The target is ribosome-binding factor A from Desulfatibacillum.

Target sequence: MKSIGRQDRVAGRIQQELSALIQKRINDPRLEWATITGVKMTKDLKIARVYYCVFGEEEKKIKVGEAFQQAHGFIKRELAKKLGLRYMPELEFFFDESFDYGRKIESILREIGPLDSPEEPEE

Starting binder sequence: QSARELLVEANRAAARVQKGDVSAIPELQRLVRKLNRLVEEEEGEDLSYEEEQEVLVGKQFIMIGRKMAKEALAAQ

Computed backbone of the complex, before any changes:
Amino acid sequence: MKSIGRQDRVAGRIQQELSALIQKRINDPRLEWATITGVKMTKDLKIARVYYCVFGEEEKKIKVGEAFQQAHGFIKRELAKKLGLRYMPELEFFFDESFDYGRKIESILREIGPLDSPEEPEE
Amino acid sequence: QSARELLVEANRAAARVQKGDVSAIPELQRLVRKLNRLVEEEEGEDLSYEEEQEVLVGKQFIMIGRKMAKEALAAQ
């Protein structure tokens, strides 16, 4: 079993295809400046946690979240077609307030300090 | 300068452009060009999964930033 490799491959493909879908198939102005900043899969591949931000004005984040929720079924259908997955994971959308996947947010919050960030797991 | 720092700076310039500050347009364009050079350098390497995700994010920001600058210039 290659859960580590498959998990990352599926997450990467979701991010790539979702980014393209937003850019090419958007008829919703709320998503015009949205960026997918990361996707994290659970090990069983049942949930994809999708992180997004809004390029430019942050005040639009609520409307972007509403747009993702309204497009949820469309997004799942299009991704399932492109990815060829046997079971399409549940999509959960989260606003990425600082382009965050843990250690990167800590680096930015500590950017004025030394390279020591707050106790990140080193391994 | 890291890609993340460039993205933060580019996002600030983009917010100014969205609010009609035309002086931010050349700044946004410059930051997008710097980001593009960094992304192109990384694409030529063997990348970890996390580095590949950062490249994908950078590419999105480059595309969006170019589009925003183009539209803002056309609106002048």
């Amino acid at each position: 079993m290659k859960s580590i490799g498959r998990q990352d491959r599926v997450a990467g493909r979701i991010q790539q295809e979702l980014s393209a879908l937003i850019q090419k198939r958007i008829n919703d102005p709320r998503l015009e400046w949205a960026t997918i900043t990361g996707v994290k899969m659970t090990k069983d591949l049942k949930i994809a946690r999708v992180y997004y931000c809004v390029f430019g004005e942050e005040e639009k984040k609520i409307k972007v979240g509403e747009a993702f929720q309204q497009a949820h079924g469309f997004i799942k259908r299009e991704l399932a077609k492109k990815l060829g997955l046997r079971y399409m994971p549940e999509l959960e959308f989260f606003f990425d307030e600082s382009f965050d996947y843990g250690r990167k947010i800590e680096s930015i919050l500590r950017e004025i300090g030394p390279l020591d960030s707050p106790e990140e797991p080193e391994e | 300068q890291s890609a993340r720092e460039l993205l933060v700076e580019a996002n600030r310039a983009a917010a100014r452009v969205q609010k009609g500050d035309v002086s931010a347009i050349p700044e946004l364009q410059r930051l997008v060009r710097k980001l593009n050079r960094l992304v192109e350098e990384e694409e030529g390497e063997d990348l970890s999964y996390e580095e590949e995700q950062e490249v994908l994010v950078g590419k999105q920001f480059i595309m969006i930033g170019r589009k925003m600058a183009k539209e803002a210039l056309a609106a002048q």

All structures and effects below come from computational prediction, not measurement, and real binding may differ.

## Step 1: Q53R

With Q53R, predicted binding is essentially unchanged. On the binder's third helix, both glutamine and arginine only graze target G12 and Q15. The pose shifts, but the added charge finds no partner, and the starting design remains the parent sequence.

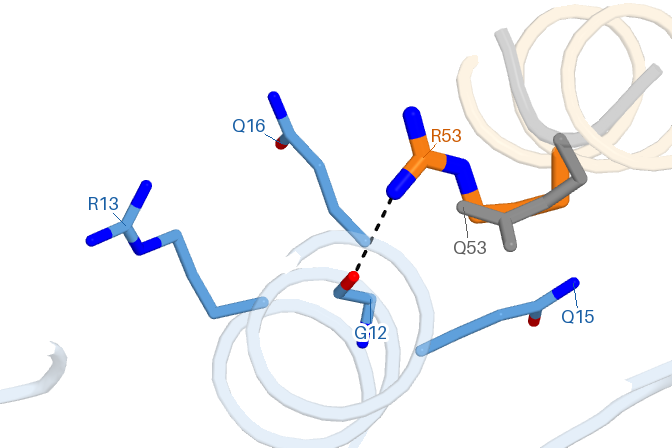
Q53R near target G12 and Q15, with the old side chain gray, the new one orange and target residues blue. Throughout, dashed lines are the polar contacts of just the one model drawn; the text goes by what most predictions agree on, which may be fewer bonds.

## Step 2: F61N

F61N is predicted to diminish binding sharply. Binder F61, on helix 3, rests against T35, C53 and F55 of the target's strands and adjoining loop. With asparagine the complex cannot be placed reliably, probably because a small polar group covers this largely nonpolar patch poorly.

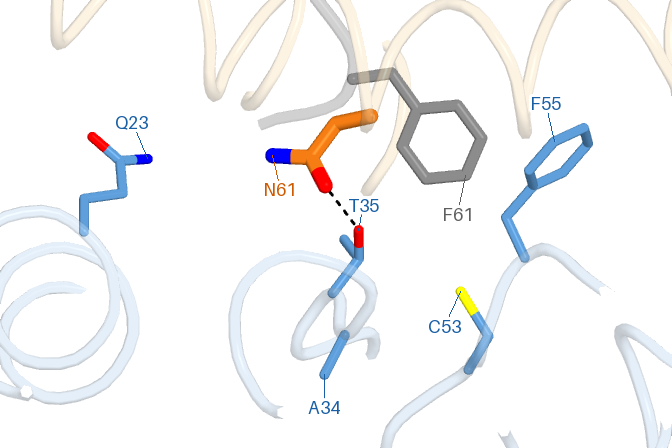
F61N beside target T35, C53 and F55.

## Step 3: K19Y and E50G

Together, K19Y and E50G have a strongly negative predicted effect. Binder K19 on helix 1 lies against target E57, while binder E50 has no stable contact. The variant has no dependable pose. Losing a positive charge near E57 could matter, as could a helix-weakening glycine.

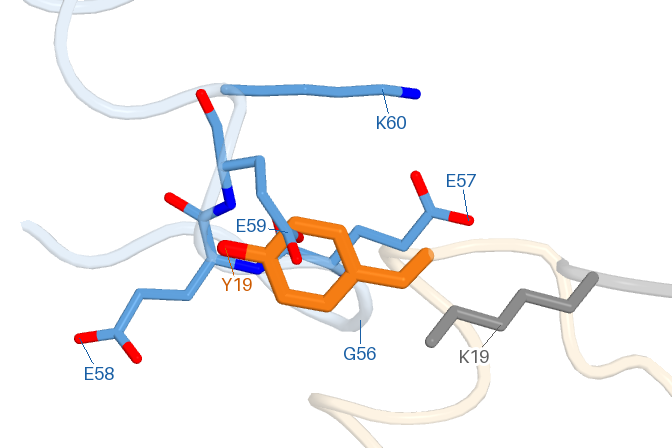
K19Y, laid onto the earlier pose, near target G56, E57 and E58.

## Step 4: Y49F

Y49F leaves predicted affinity about level. Binder Y49 on helix 3 touches target D8, and phenylalanine keeps that contact while also reaching I4 and G12. The hydroxyl seems dispensable, but the parent sequence keeps tyrosine.

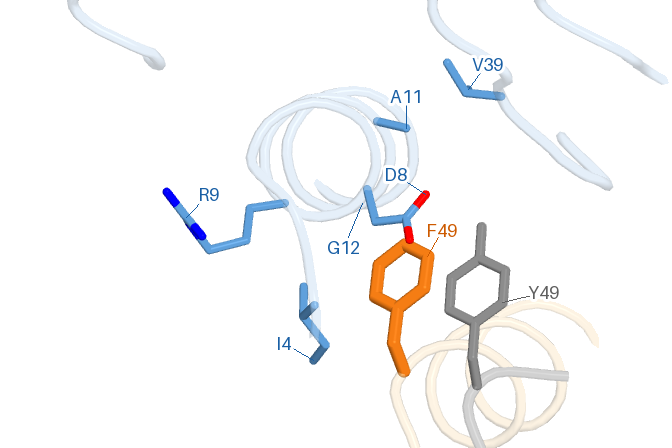
Y49F among target I4, D8 and G12.

## Step 5: E54K and Q60R

Predicted affinity falls with E54K and Q60R. On helix 3, binder E54 has no lasting contact, whereas Q60 hydrogen-bonds to target S19 and the I36 backbone and lies against T35. The variant's placement is uncertain. Arginine may not fit that polar network, though either substitution could be responsible.

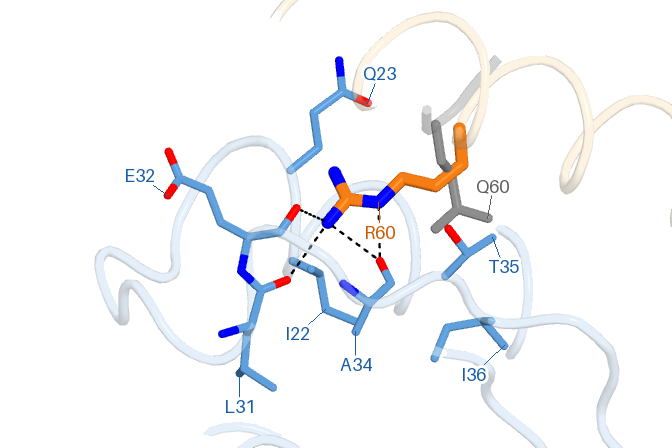
Q60R near target Q23, T35 and I36.

## Step 6: I64L

I64L is far superior by the score and becomes the parent sequence. Both side chains sit between helix 3 and the target aromatics W33 and F55, and binder R12 gains a contact with target Y101. The unchanged partners at position 64 do not explain so large a gain. Leucine's shape may fit better, and it generally favors helices more than β-branched isoleucine does.

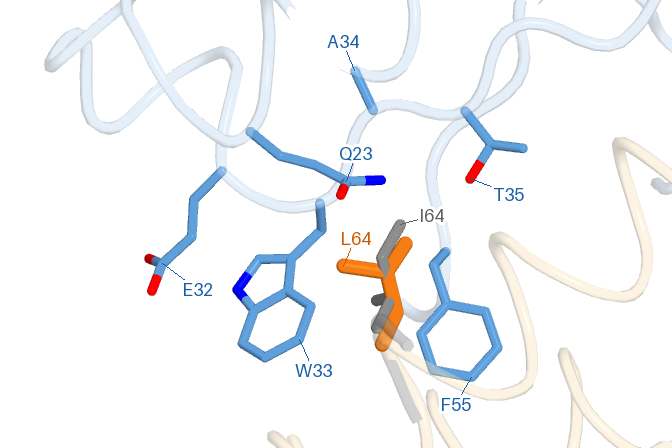
I64L next to target W33 and F55.

## Step 7: V57D

Predicted binding is greatly reduced by V57D. Binder V57 on helix 3 nestles against target T37 and F99, and aspartate leaves no trustworthy pose. Partly burying a charge there is probably costly.

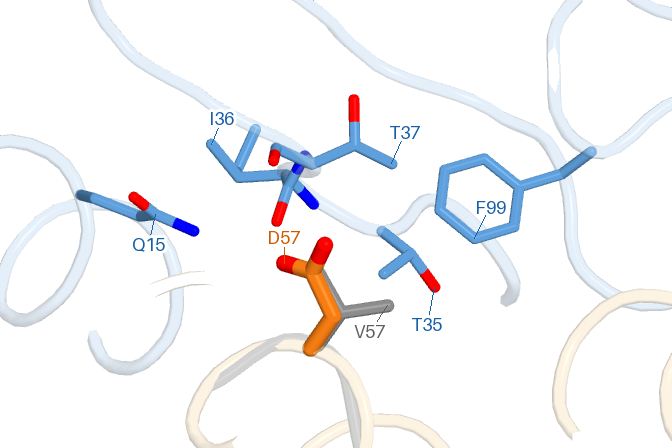
V57D, laid onto the earlier pose, near target T37 and F99.

## Step 8: L64M

The predicted effect of L64M is negative. Methionine keeps target W33 and F55 and adds A34. Elsewhere, binder N11 reaches target F55 and binder F61 reaches F99, while binder V57 and K67 lose their packing against target F99 and E32, respectively. This site appears sensitive to shape as well as hydrophobicity.

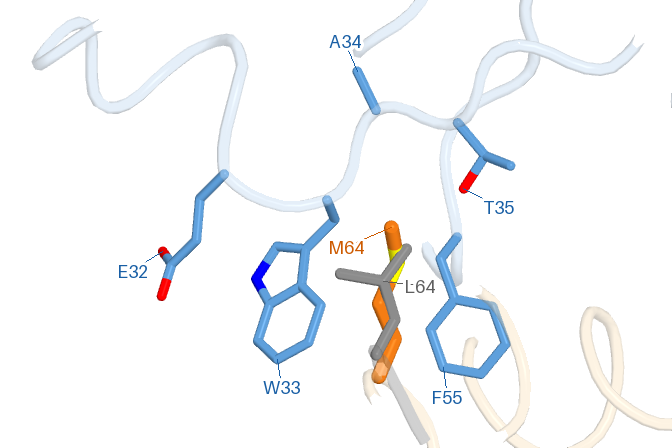
L64M beside target W33, A34 and F55.

## Step 9: F61M

F61M is inferior by the score. Methionine holds on to target F55 but gives up T35 and C53. Taken with F61N, this suggests that the patch needs the broad, flat face of a ring.

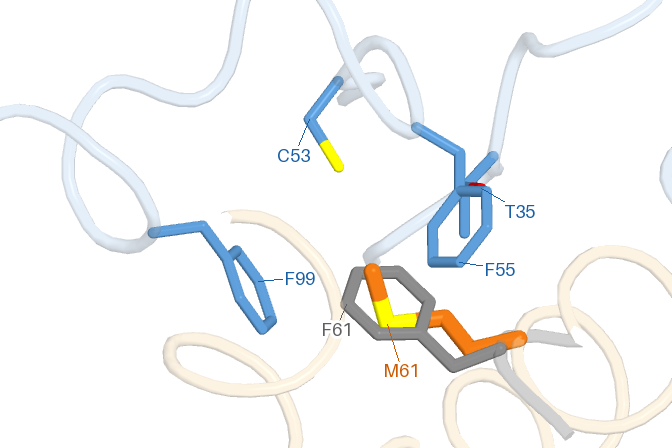
F61M facing target T35, C53 and F55.

## Step 10: N11V

Predicted affinity falls steeply with N11V. In the parent sequence, binder N11 on helix 1 hydrogen-bonds to the backbone of target loop residues G56 and F99. Valine's side chain cannot make such bonds, which may be why no convincing complex emerges.

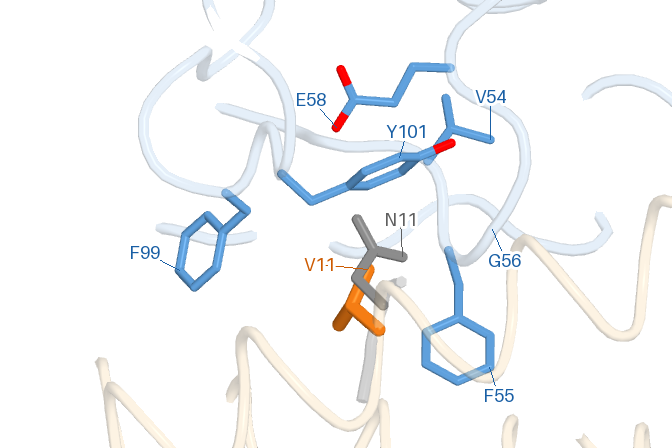
N11V, laid onto the earlier pose, near target F55, G56 and F99.

## Step 11: V57Y

V57Y has a large negative predicted effect. Tyrosine still touches target T37 but loses F99. Binder R12 also leaves target Y101, although binder N11 gains target F55. The ring is probably too bulky for a spot that accommodates valine.

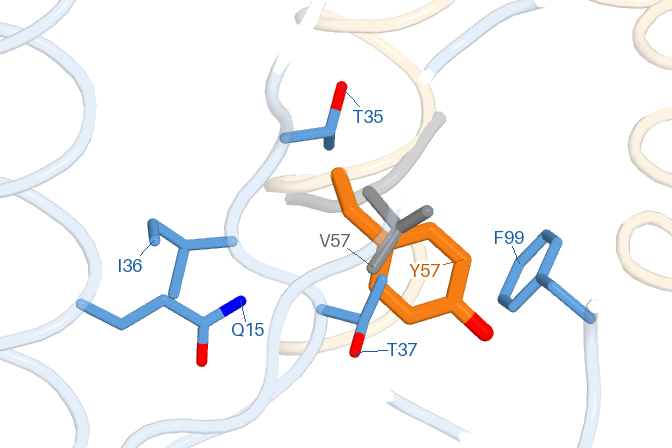
V57Y by target T37 and F99.

## Step 12: L28Y

L28Y is predicted to diminish binding substantially. Binder L28 on helix 2 only brushes target F55, and tyrosine engages it more fully. Binder R4 gains a salt bridge to target D96, and binder N11 gains target F55 and a hydrogen bond to the V54 backbone, while binder V57 loses target F99. These mostly added contacts do not explain the decline; tyrosine may disturb the binder's own helix packing.

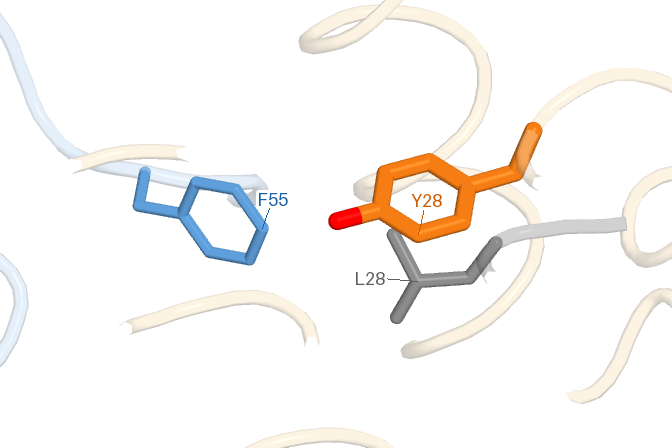
L28Y next to target F55.

## Step 13: Q18N

Predicted binding is improved by Q18N, which is carried forward. On helix 1, glutamine lies along target G56 and E57 and hydrogen-bonds to the E57 backbone. The shorter asparagine bonds to the G56 backbone instead, perhaps with better geometry and less flexibility to give up. The gain comes despite binder R12 losing target Y101.

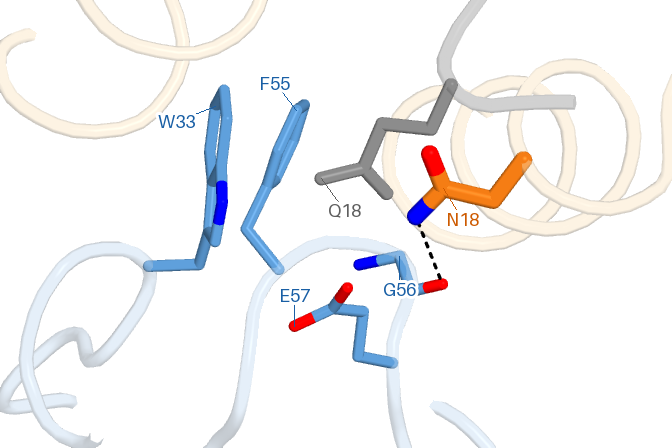
Q18N alongside target G56 and E57.

## Step 14: L7Y and A14G

The pair L7Y and A14G, both on helix 1, is inferior by the score. Tyrosine keeps leucine's contact with target F99 and adds C53, but glycine only skims F55 and G56, where alanine sat against F55. The pose shifts, binder N11 meets target F55, and binder Y49 trades a hydrogen bond to the target V39 backbone for one to the D8 backbone. Either the added bulk or the lost methyl group could be the cause.

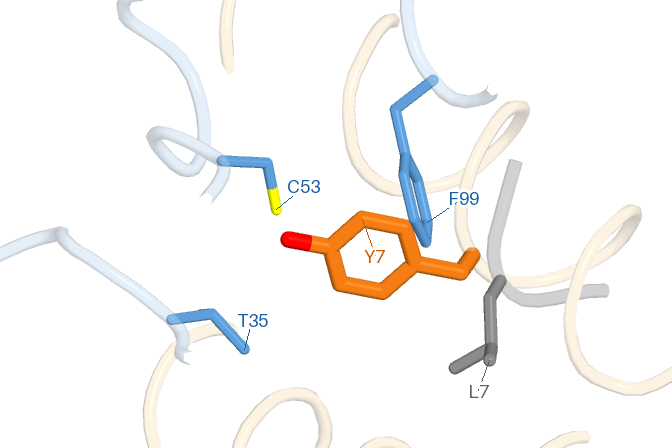
L7Y near target C53 and F99.

## Step 15: Q53T and M63N

With Q53T and M63N, predicted binding is much reduced. In the current parent sequence, binder Q53 hydrogen-bonds to target Q15 and binder M63 leans on target Q23. The variant has no reliable pose. Both replacements are shorter and less helix-friendly, so they may fall short of the target's helix, but their effects cannot be separated.

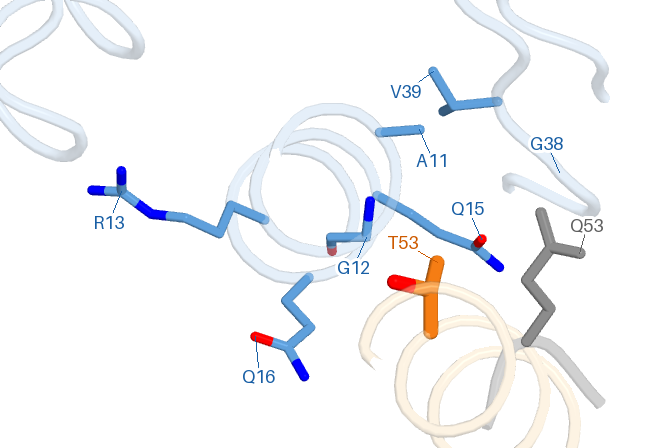
Q53T, laid onto the earlier pose, near target G12, Q15 and V39.

## Step 16: E50R

The predicted effect of E50R is neutral, and it is not kept. Neither side chain holds a steady target contact, although binder Q53 gains a hydrogen bond to the target V39 backbone. Charge at this helix 3 position seems to matter little.

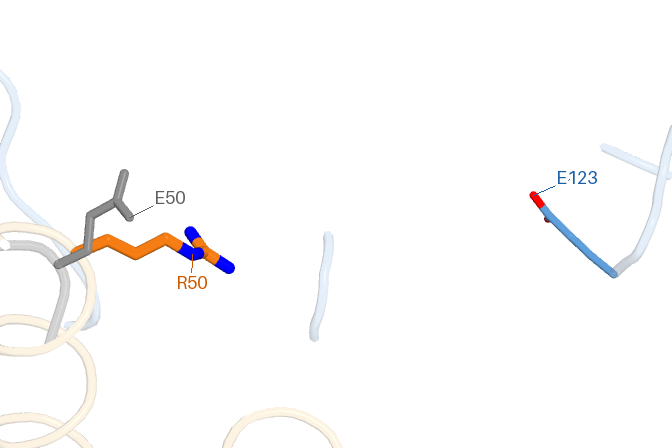
E50R with target E123.

## Step 17: N18Y

N18Y is far inferior by the score. Binder N18 hydrogen-bonds to the target G56 backbone, and with tyrosine the binding mode becomes uncertain. A rigid ring may be unable to reproduce that bond or settle against the loop.

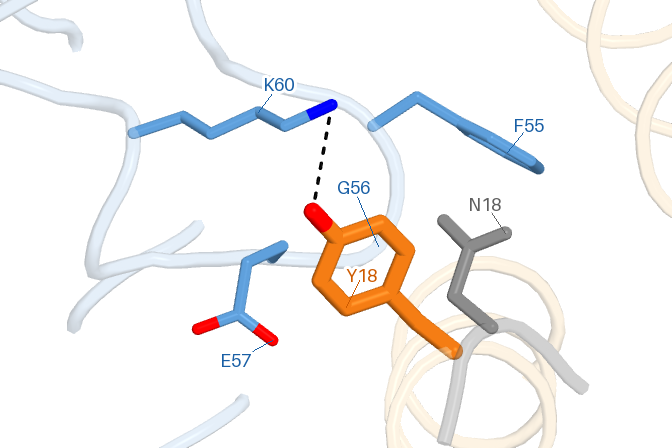
N18Y near target F55, G56 and E57.

## Step 18: Y49F and V57T

Combining Y49F and V57T is predicted to boost binding, and both enter the parent sequence. Binder F49 keeps target D8 and adds A11, losing tyrosine's hydrogen bond to the V39 backbone. Binder Q53 now bonds to that backbone, and binder R12 regains target Y101.

Threonine, similar to valine in size and uncharged, stays against target T37 and adds a hydrogen bond to its backbone. Y49F alone was neutral, which hints at T57 as the contributor, but that was in an earlier parent sequence and V57T is not tested alone.

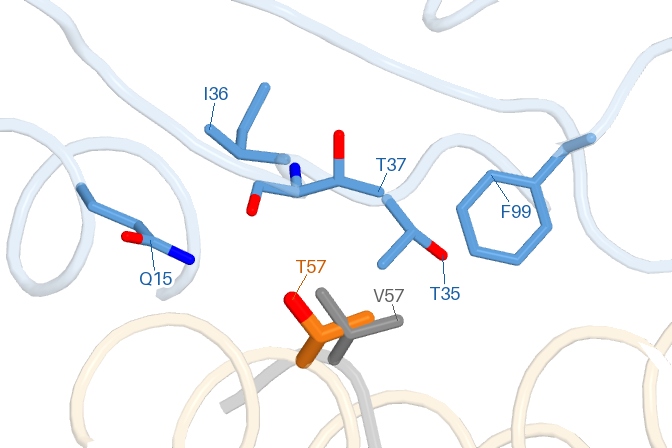
V57T beside target T37 and F99.

## Step 19: A15S and N18R

Predicted binding is about unchanged with A15S and N18R, so neither is kept. Serine touches target G56 as alanine did. Arginine gives up the G56 hydrogen bond for contact with target W33 and a salt bridge to E57, while binder R4 loses its salt bridge to target D96. The gains and losses may cancel, and position 18 apparently can accept a long, flexible side chain.

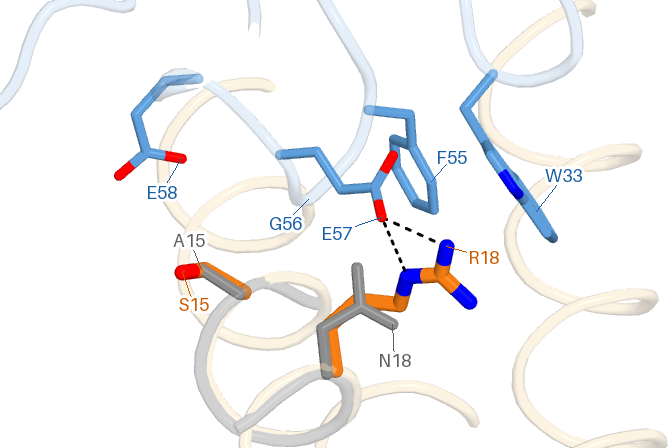
N18R and A15S near target W33, G56 and E57.

## What this target favors

The best design comes from step 18 and carries Q18N, Y49F, V57T and I64L. It is far superior to the start by the score, and its interface is predicted with confidence.

Final binder sequence: QSARELLVEANRAAARVNKGDVSAIPELQRLVRKLNRLVEEEEGEDLSFEEEQEVLTGKQFIMLGRKMAKEALAAQ

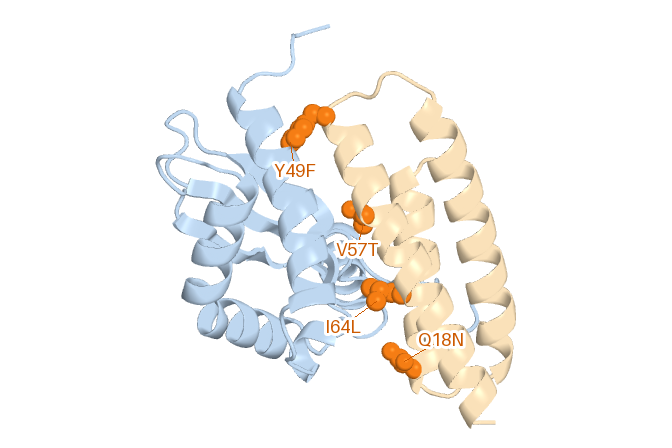
The final complex, with the target pale blue, the binder pale orange and side chains that differ from the start as orange spheres.

The predictions favor a nonpolar center on binder helix 3: phenylalanine at 61 over target T35, C53, F55 and F99, and leucine at 64 against W33 and F55, with binder M68 alongside. Position 57 suits a small, uncharged, β-branched residue against target T37.

Around this center, they favor amides that can hydrogen-bond, with binder N11 and N18 at the target G56 backbone. Binder Q53 at target Q15 and V39, and binder Q60 at target S19, also look worth keeping, though their losing substitutions came in pairs. Modelled salt bridges from binder R4 to target D96 and binder K67 to target E32 border the interface, but neither position was varied. Binder position 49 accepts either phenylalanine or tyrosine, and 50 tolerates either charge.

The predictions argue against asparagine or methionine at binder position 61, isoleucine or methionine at 64, aspartate or tyrosine at 57, valine at 11, and tyrosine at 18 or 28. They tend to reward a close fit and well-placed backbone hydrogen bonds over added bulk.